The target is a DUF2384 domain-containing protein from Bacteroidota.

Target sequence: MSTITKPQIQQLQTICSGKFRNREERLEAISEMMGVEVNSITELNRLQADELIYFFNTGKTLDHSSWALFDKYNTQHKTVLSLCHQLGWVQEANPHFVDLQRLGGWLKSDRSPVKLPLKEMNRTELSKIIFALQNILKSNYK

Starting binder sequence: MSEERRELIEELKEKLSPEEFEEIMRVLKELEEYMSEEEMIQLIIQILWLFEWIFYAGISISYVIEALRAILRARKRQ

Computed backbone of the complex, before any changes:
Amino acid sequence: MSTITKPQIQQLQTICSGKFRNREERLEAISEMMGVEVNSITELNRLQADELIYFFNTGKTLDHSSWALFDKYNTQHKTVLSLCHQLGWVQEANPHFVDLQRLGGWLKSDRSPVKLPLKEMNRTELSKIIFALQNILKSNYK
Amino acid sequence: MSEERRELIEELKEKLSPEEFEEIMRVLKELEEYMSEEEMIQLIIQILWLFEWIFYAGISISYVIEALRAILRARKRQ
Repeated sequence: MSTITKPQIQQLQTICSGKFRNREERLEAISEMMGVEVNSITELNRLQADELIYFFNTGKTLDHSSWALFDKYNTQHKTVLSLCHQLGWVQEANPHFVDLQRLGGWLKSDRSPVKLPLKEMNRTELSKIIFALQNILKSNYK
Repeated sequence: MSEERRELIEELKEKLSPEEFEEIMRVLKELEEYMSEEEMIQLIIQILWLFEWIFYAGISISYVIEALRAILRARKRQ
């Protein structure tokens, strides 16, 4: 579990103070860039902070979908896709297709029990992901 | 076109009538200009898994084609 470092926090605060008018604008932009809702820069982990700093320094967009690539023959991947549909993690253009940027961003966040691309996870690790997604789904029921 | 995509397309062809397959392939071919190879592979995987669920739920091929055209319109807009 690699937490954000003080130098990363300072660097991001410096960059953001020059780019955004207020906290709300800053966090909305960061959430869009990271594929997940971010309510404070300190919620980012070291990986997310490194990627965000890289974006600010280079202007190159972040590709979270590379972590959410499915193997056609992996039944646990199929279960993950089904859970994403139930969670509403779907594309704005067409809700029949899962938003891989959102899934990938979530996998990189501290809310994921395993911070690896799906294709790099073994059976036990994928079981942890499935359990975590099922728990999110249960908490979303009203 | 990668070997993985070719295999997925063959599976798709097996699930569809010749007319349905041709119609889907026409839209997928247009999408190639706006998607990477990896994006195309993932889209086809999702289509194949939707057909497994659609068979049980009774959703038609025209529904999938409309979904693909919506994605195409979104990609052209940017």

All structures described here, and all gains, losses and ties, are computed rather than measured.

Does E11K/L48F/E52D/Y63F sacrifice predicted binding strength? Yes, it falls below the starting design, which remains the reference. In binder helix 1, E11 forms a salt bridge with target K72, and lysine puts a like charge there instead. Repulsion is a plausible cause, since the other substitutions look mild: D52 keeps the salt bridge to target K78, F63 still rests against target H96, and F48 adds contact with K72.

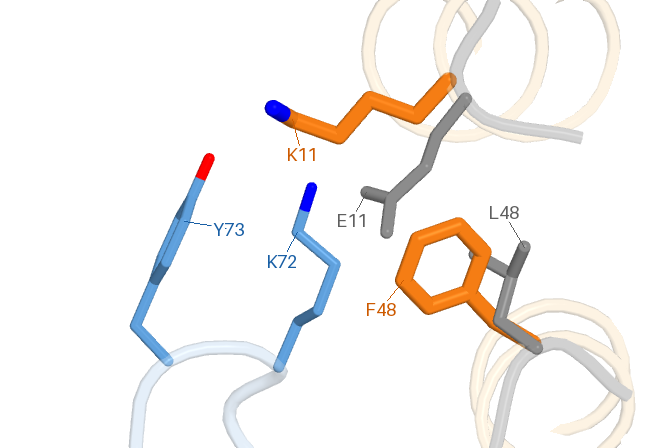
E11K and L48F near target K72 and Y73, with old side chains in gray, new ones in orange and target residues in blue. In every panel, a dashed line is a polar contact in that particular model; the text follows the consensus of the predictions, so the two can differ.

Would the Q46H/E52L/A70V variant be expected to bind less well than the reference? Yes, far less well, and it cannot be placed reliably on the target. In binder helix 3, Q46 lies against target L81 and F97 and hydrogen-bonds to the V98 backbone, a reach that histidine may not reproduce. Leucine also removes the charge that pairs with target K78, while A70V enlarges a peripheral helix 4 residue.

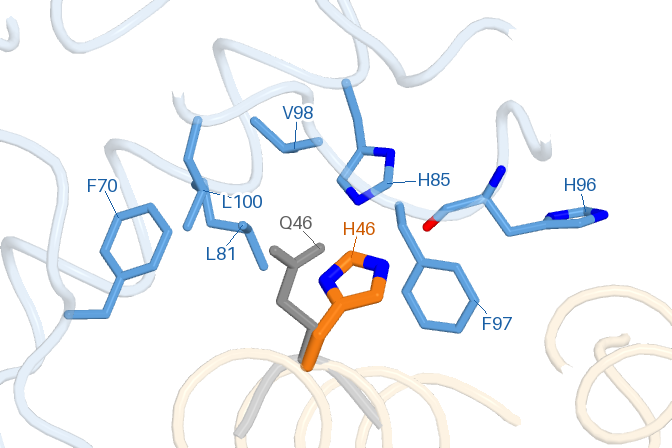
Q46H laid onto the earlier design's pose, among target L81, F97 and V98.

If we introduce I47T/W49Y/E66D/L68Q, should we expect the binder to improve? No, expect a decline. The indole of binder W49, in helix 3, spans target F70, K72, H77, K78 and L81, whereas the smaller tyrosine reaches only K78 and L81. Binder positions 47 and 68 turn polar and largely withdraw from target F97, and position 66 lies off the interface. Reduced nonpolar coverage probably accounts for the decline.

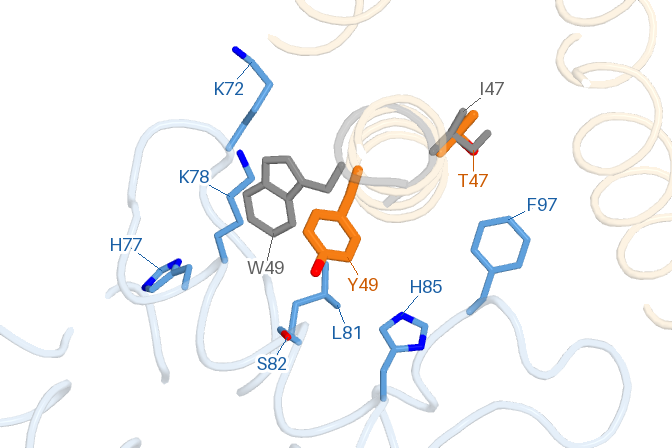
W49Y and I47T with target K72, H77, K78, L81 and F97.

Does L8S/L43M/L50M/A57P leave predicted binding intact? Yes, and it improves it, so this variant becomes the reference. Both helix 3 methionines keep contact with target F97, and M50 also reaches H96, perhaps because a flexible side chain adapts well to these rings. Binder S8 replaces nonpolar contact with a hydrogen bond to target K72, while loop residue P57 stays off the interface. No substitution can be credited alone.

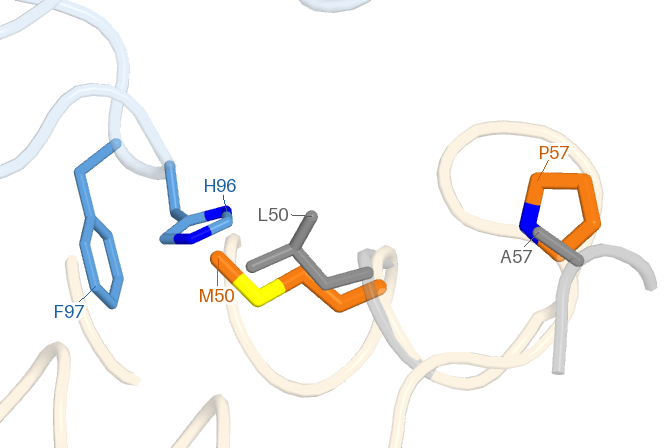
L50M and A57P, shown with target H96 and F97.

Does the E4L/S8Y/Q42F/L68S variant lose or gain predicted affinity relative to the reference? It loses a great deal, and no dependable bound arrangement emerges. Binder Q42, in helix 3, nestles among target L69, F70 and L100 and hydrogen-bonds to the F70 backbone, which a phenylalanine side chain cannot do. Binder S8 had bonded to target K72, L68 had met target F97, and E4 was marginal, so several changes may contribute.

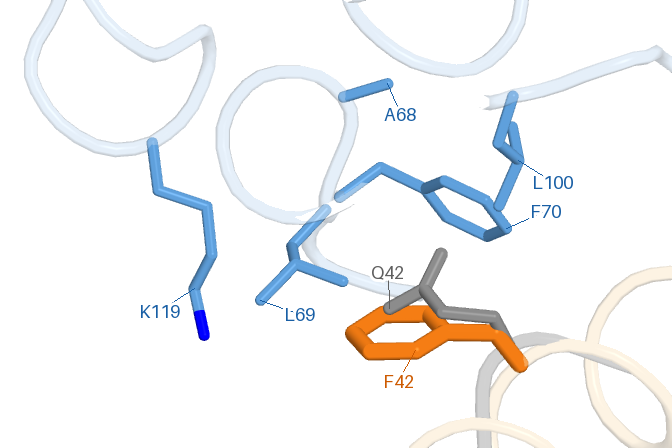
Q42F beside target L69, F70 and L100.

Is E7K/Q42N/W49L predicted to sacrifice binding strength? Yes, heavily. Asparagine keeps the amide at binder position 42 but is shorter, and the bond to the target F70 backbone disappears. Leucine at 49 retains only target K78 from the tryptophan's broad footprint. Binder K7 makes no lasting contact, and hydrogen bonds to target K72 and N94 vanish elsewhere, suggesting that shortening these central side chains loosens the wider interface.

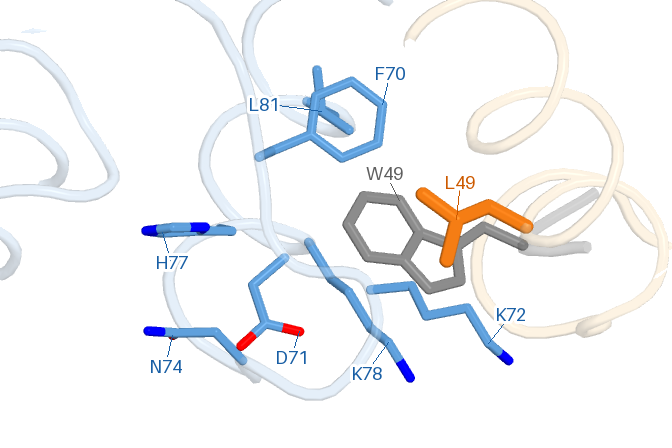
W49L with target F70, K72, H77, K78 and L81.

Would E11D/I54V/I71T be expected to bind less well than the reference? No, it is predicted to bind better, and it is carried forward. In binder helix 4, I71 had leaned on target N94 and F97, and threonine instead hydrogen-bonds to N94, a reasonable match of hydroxyl and amide. Binder D11 preserves the salt bridge to target K72, and loop residue V54 has no stable partner. Which change brings the gain is unresolved.

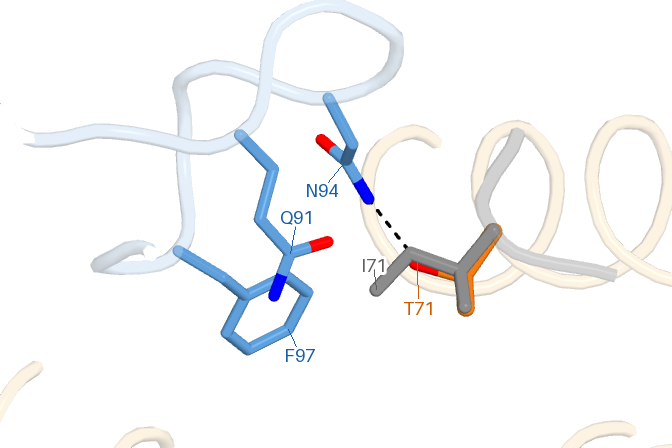
I71T near target Q91, N94 and F97.

Should we expect E7R/Q46F/A67P/L68M to improve the binder? No, expect a steep decline, with no trustworthy placement on the target. Phenylalanine removes the amide with which binder Q46 engages the target V98 backbone. Proline may distort helix 4 just where A67 meets target H96 and F97 and bonds through its backbone to N94. Binder E7 and L68 had only grazed the target, making them less likely culprits.

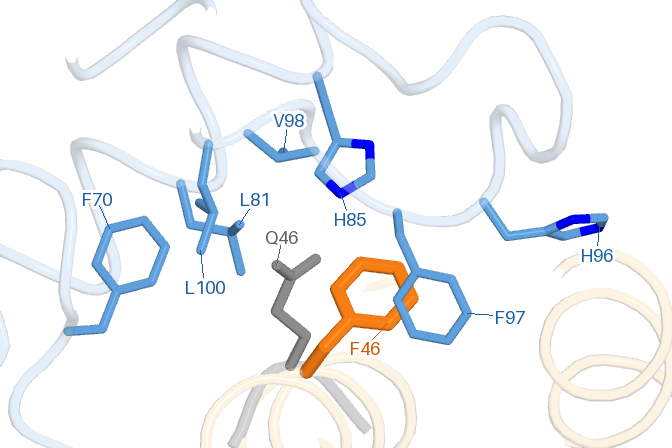
Q46F superposed on the earlier design's pose, with target L81, F97 and V98.

Does M50P/Y56W/Y63T/A67L leave modelled binding intact? No, it impairs it. Binder P50 loses target F97, and proline may also strain helix 3. In helix 4, T63 leaves target H96, while L67 keeps its backbone bond to target N94 but gives up H96 and F97. New contacts, including binder W56 against target H85, apparently fail to make up for uncovering those rings.

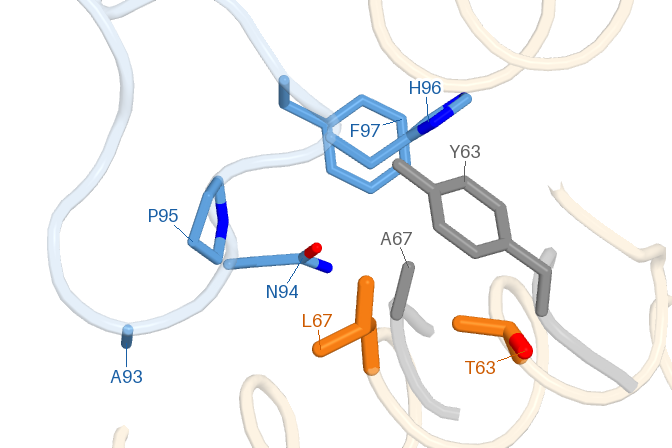
A67L and Y63T around target N94, H96 and F97.

Could you tell me whether D11E/I45M/Q46K/W49Q loses or gains predicted affinity? It loses heavily, and its position on the target becomes uncertain. Lysine puts a charge where binder Q46 sits against target L81 and F97 and bonds to the V98 backbone, while glutamine lacks the broad ring of binder W49. These seem likelier causes than D11E, which restores the starting residue, or I45M, which keeps a nonpolar side chain at the position facing target F70 and K72.

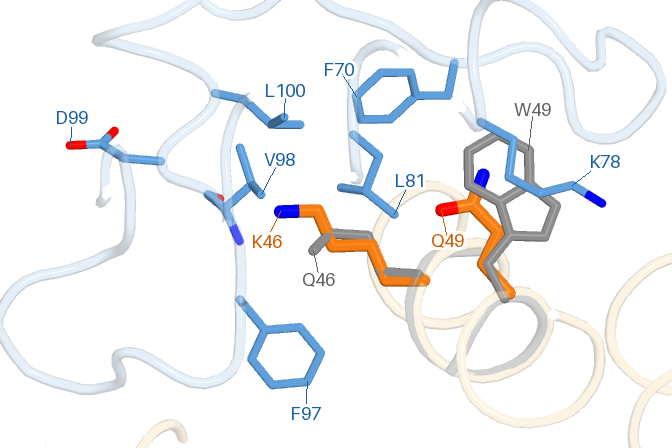
W49Q and Q46K laid onto the earlier design's pose, with target F70, K78, L81, F97 and V98.

Does W53G/F55P/A70K/R75K sacrifice predicted binding strength? No, strength improves, and this variant becomes the reference. Binder W53 touched target L81, S82 and H85 in the starting design but has since disengaged, so glycine removes no lasting contact. Along the same loop, P55 now settles against target S82 and H85, and V54 against target K78. Glycine's freedom and proline's rigidity may together reshape the loop, though neither is tested alone. Binder K70 stays beside target N94, and K75 remains off the interface.

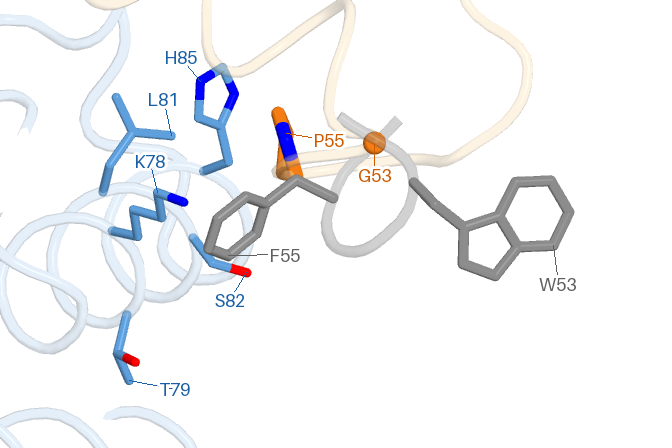
F55P and W53G with target K78, S82 and H85.

Would E4Q/Q42E/E52L/K70E be predicted to bind less well than the reference? Yes, less well. Neutralizing binder E4 and E52 removes salt bridges to target K119 and K78. Binder E42 keeps the hydrogen bond to the target F70 backbone but otherwise loses touch with that residue, and it brings a charge beside target L69 and L100. These costs may outweigh additions such as the hydrogen bond from binder E70 to target H96.

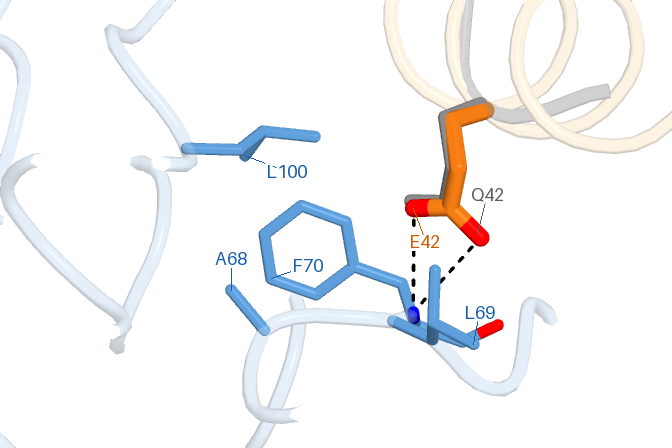
Q42E next to target L69, F70 and L100.

If we introduce S8Q/D11N/L68V/K70E, is improvement expected? No, expect no meaningful change, and the reference is kept. Binder helix 1 loses its hydrogen bond from S8 and salt bridge from D11 to target K72, but Q8 lies against that lysine, and N11 and E7 bond to target Y73. This edge seems to accept alternative polar arrangements. In helix 4, V68 and E70 only skim the target.

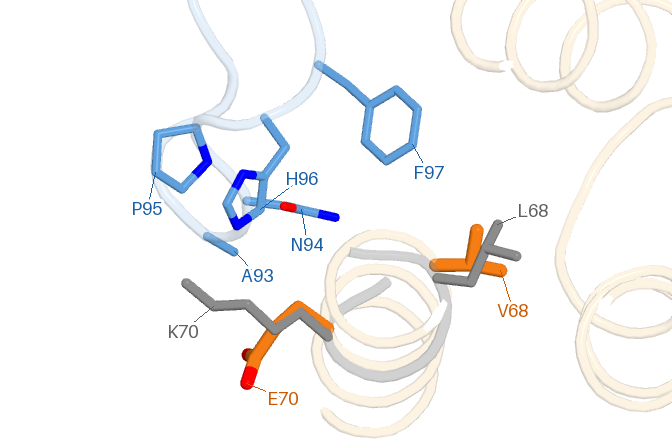
K70E and L68V near target A93, N94 and F97.

Does I45W/P55S/T71G leave computed binding intact? No, it impairs it severely. At binder position 45, in helix 3, tryptophan keeps target F70 and K72 and adds D71, yet binder S8 and E4 lose their links to target K72 and K119. The bulky ring may displace its neighbours. Meanwhile binder S55 and V54 lose target S82 and K78 respectively, and G71 bonds to target N94 through its backbone, so the blame may be shared.

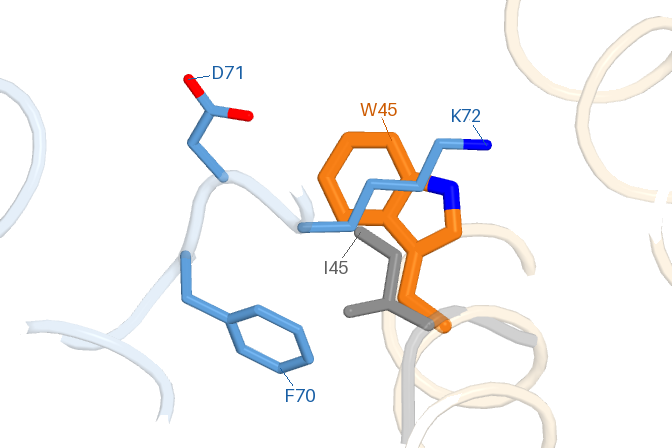
I45W against target F70, D71 and K72.

Does E4D/E38Q/Y63M/A67V lose or gain predicted affinity? Neither, and the reference stands. Binder D4 no longer pairs with target K119, and M63 leaves target H96, suggesting that neither contact is essential. Binder Q38, in helix 3, still meets target L69. Valine at 67 preserves alanine's contacts with target N94, H96 and F97, as the larger leucine did only in part.

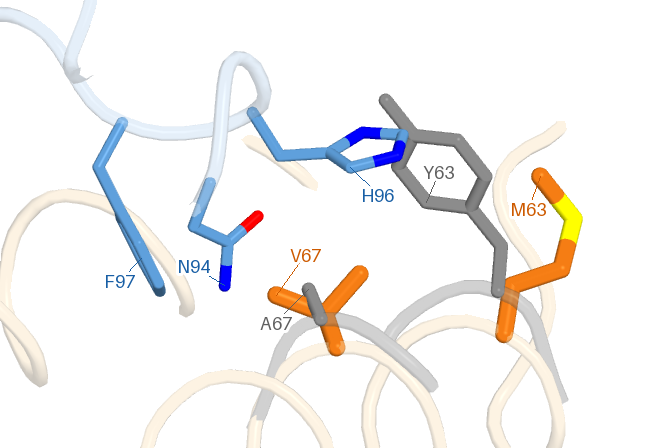
A67V and Y63M beside target N94, H96 and F97.

Does Q42F/Y63Q/T71L give up predicted binding strength? Yes, a great deal. Binder F42 still touches target F70 and L100 but forfeits L69 and the F70 backbone bond, and binder I45 also slips off F70. In helix 4, Q63 and L71 drop the hydrogen bonds to target H96 and N94. Position 42 is a natural suspect, because the earlier variant containing Q42F also fell sharply.

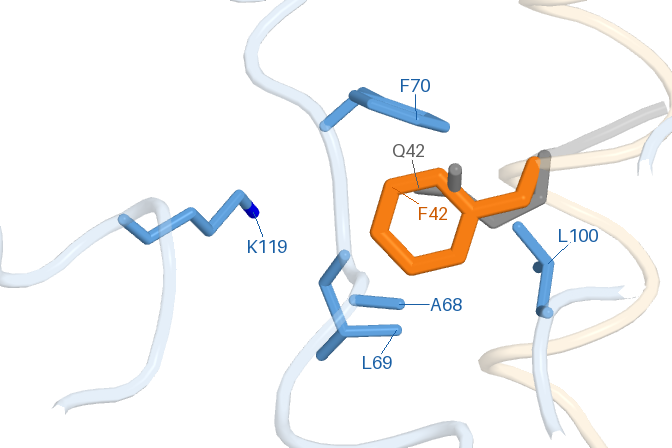
Q42F among target L69, F70 and L100.

Would E7R/S8L/Y63E/T71L be expected to bind less well than the reference? No, about as well, so the reference is unchanged. Binder R7 and L8 give up hydrogen bonds to target K72, although binder L8 and L48 now lie against it, which may compensate. In helix 4, E63 and L71 lose the bonds to target H96 and N94. The preceding variant loses those same two bonds, so their tolerance here strengthens the case against Q42F.

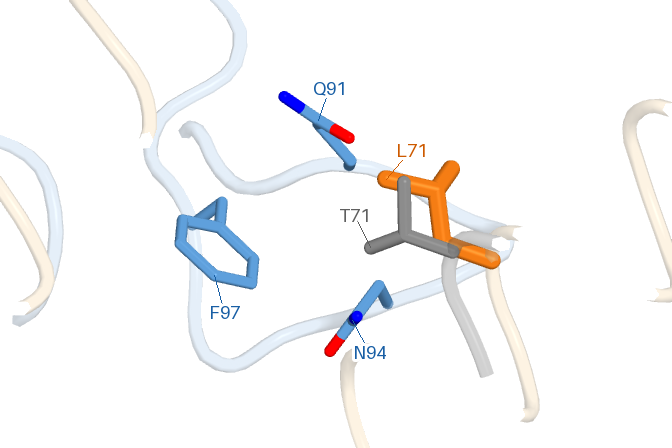
T71L near target Q91, N94 and F97.

The best design overall carries L8S/L43M/L50M/A57P, E11D/I54V/I71T and W53G/F55P/A70K/R75K. It is predicted to bind far better than the starting design, and its interface is modelled with confidence.

Final binder sequence: MSEERRESIEDLKEKLSPEEFEEIMRVLKELEEYMSEEEMIQMIIQILWMFEGVPYPGISISYVIEALRKTLRAKKRQ

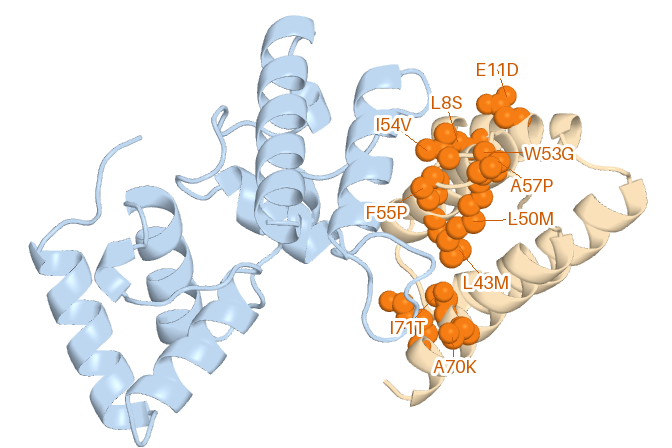
The final complex, with the target in pale blue, the binder in pale orange and the side chains that differ from the start as orange spheres.

What does this target want from a binder? The predictions favor an interface built on binder helix 3. Glutamines at 42 and 46 reach the backbone of target F70 and V98, and tryptophan at 49 covers target F70, K72, H77, K78 and L81. Every variant that alters one of these three fares worse, though always alongside other substitutions. Around them, medium-sized nonpolar side chains appear to fit: binder I45 against target F70 and K72, and binder M43, I47 and M50 against target F97, joined by a small alanine or valine at 67.

At the edges, the predictions favor a design with acidic binder residues at 11 and 52 facing target K72 and K78, hydroxyls at 8 and 71 bonding to target K72 and N94, and a G53, V54 and P55 loop lying along target K78, S82 and H85. Binder positions 4, 7, 8, 11, 63 and 71 can give up their particular polar contacts in some combinations. The predictions argue against shortening, charging or placing rings at 42 and 46, shrinking 49, adding much bulk at 45 or 67, putting proline within the contacting helices, leaving target K78 without its acidic partner, and setting a lysine at binder position 11 opposite target K72.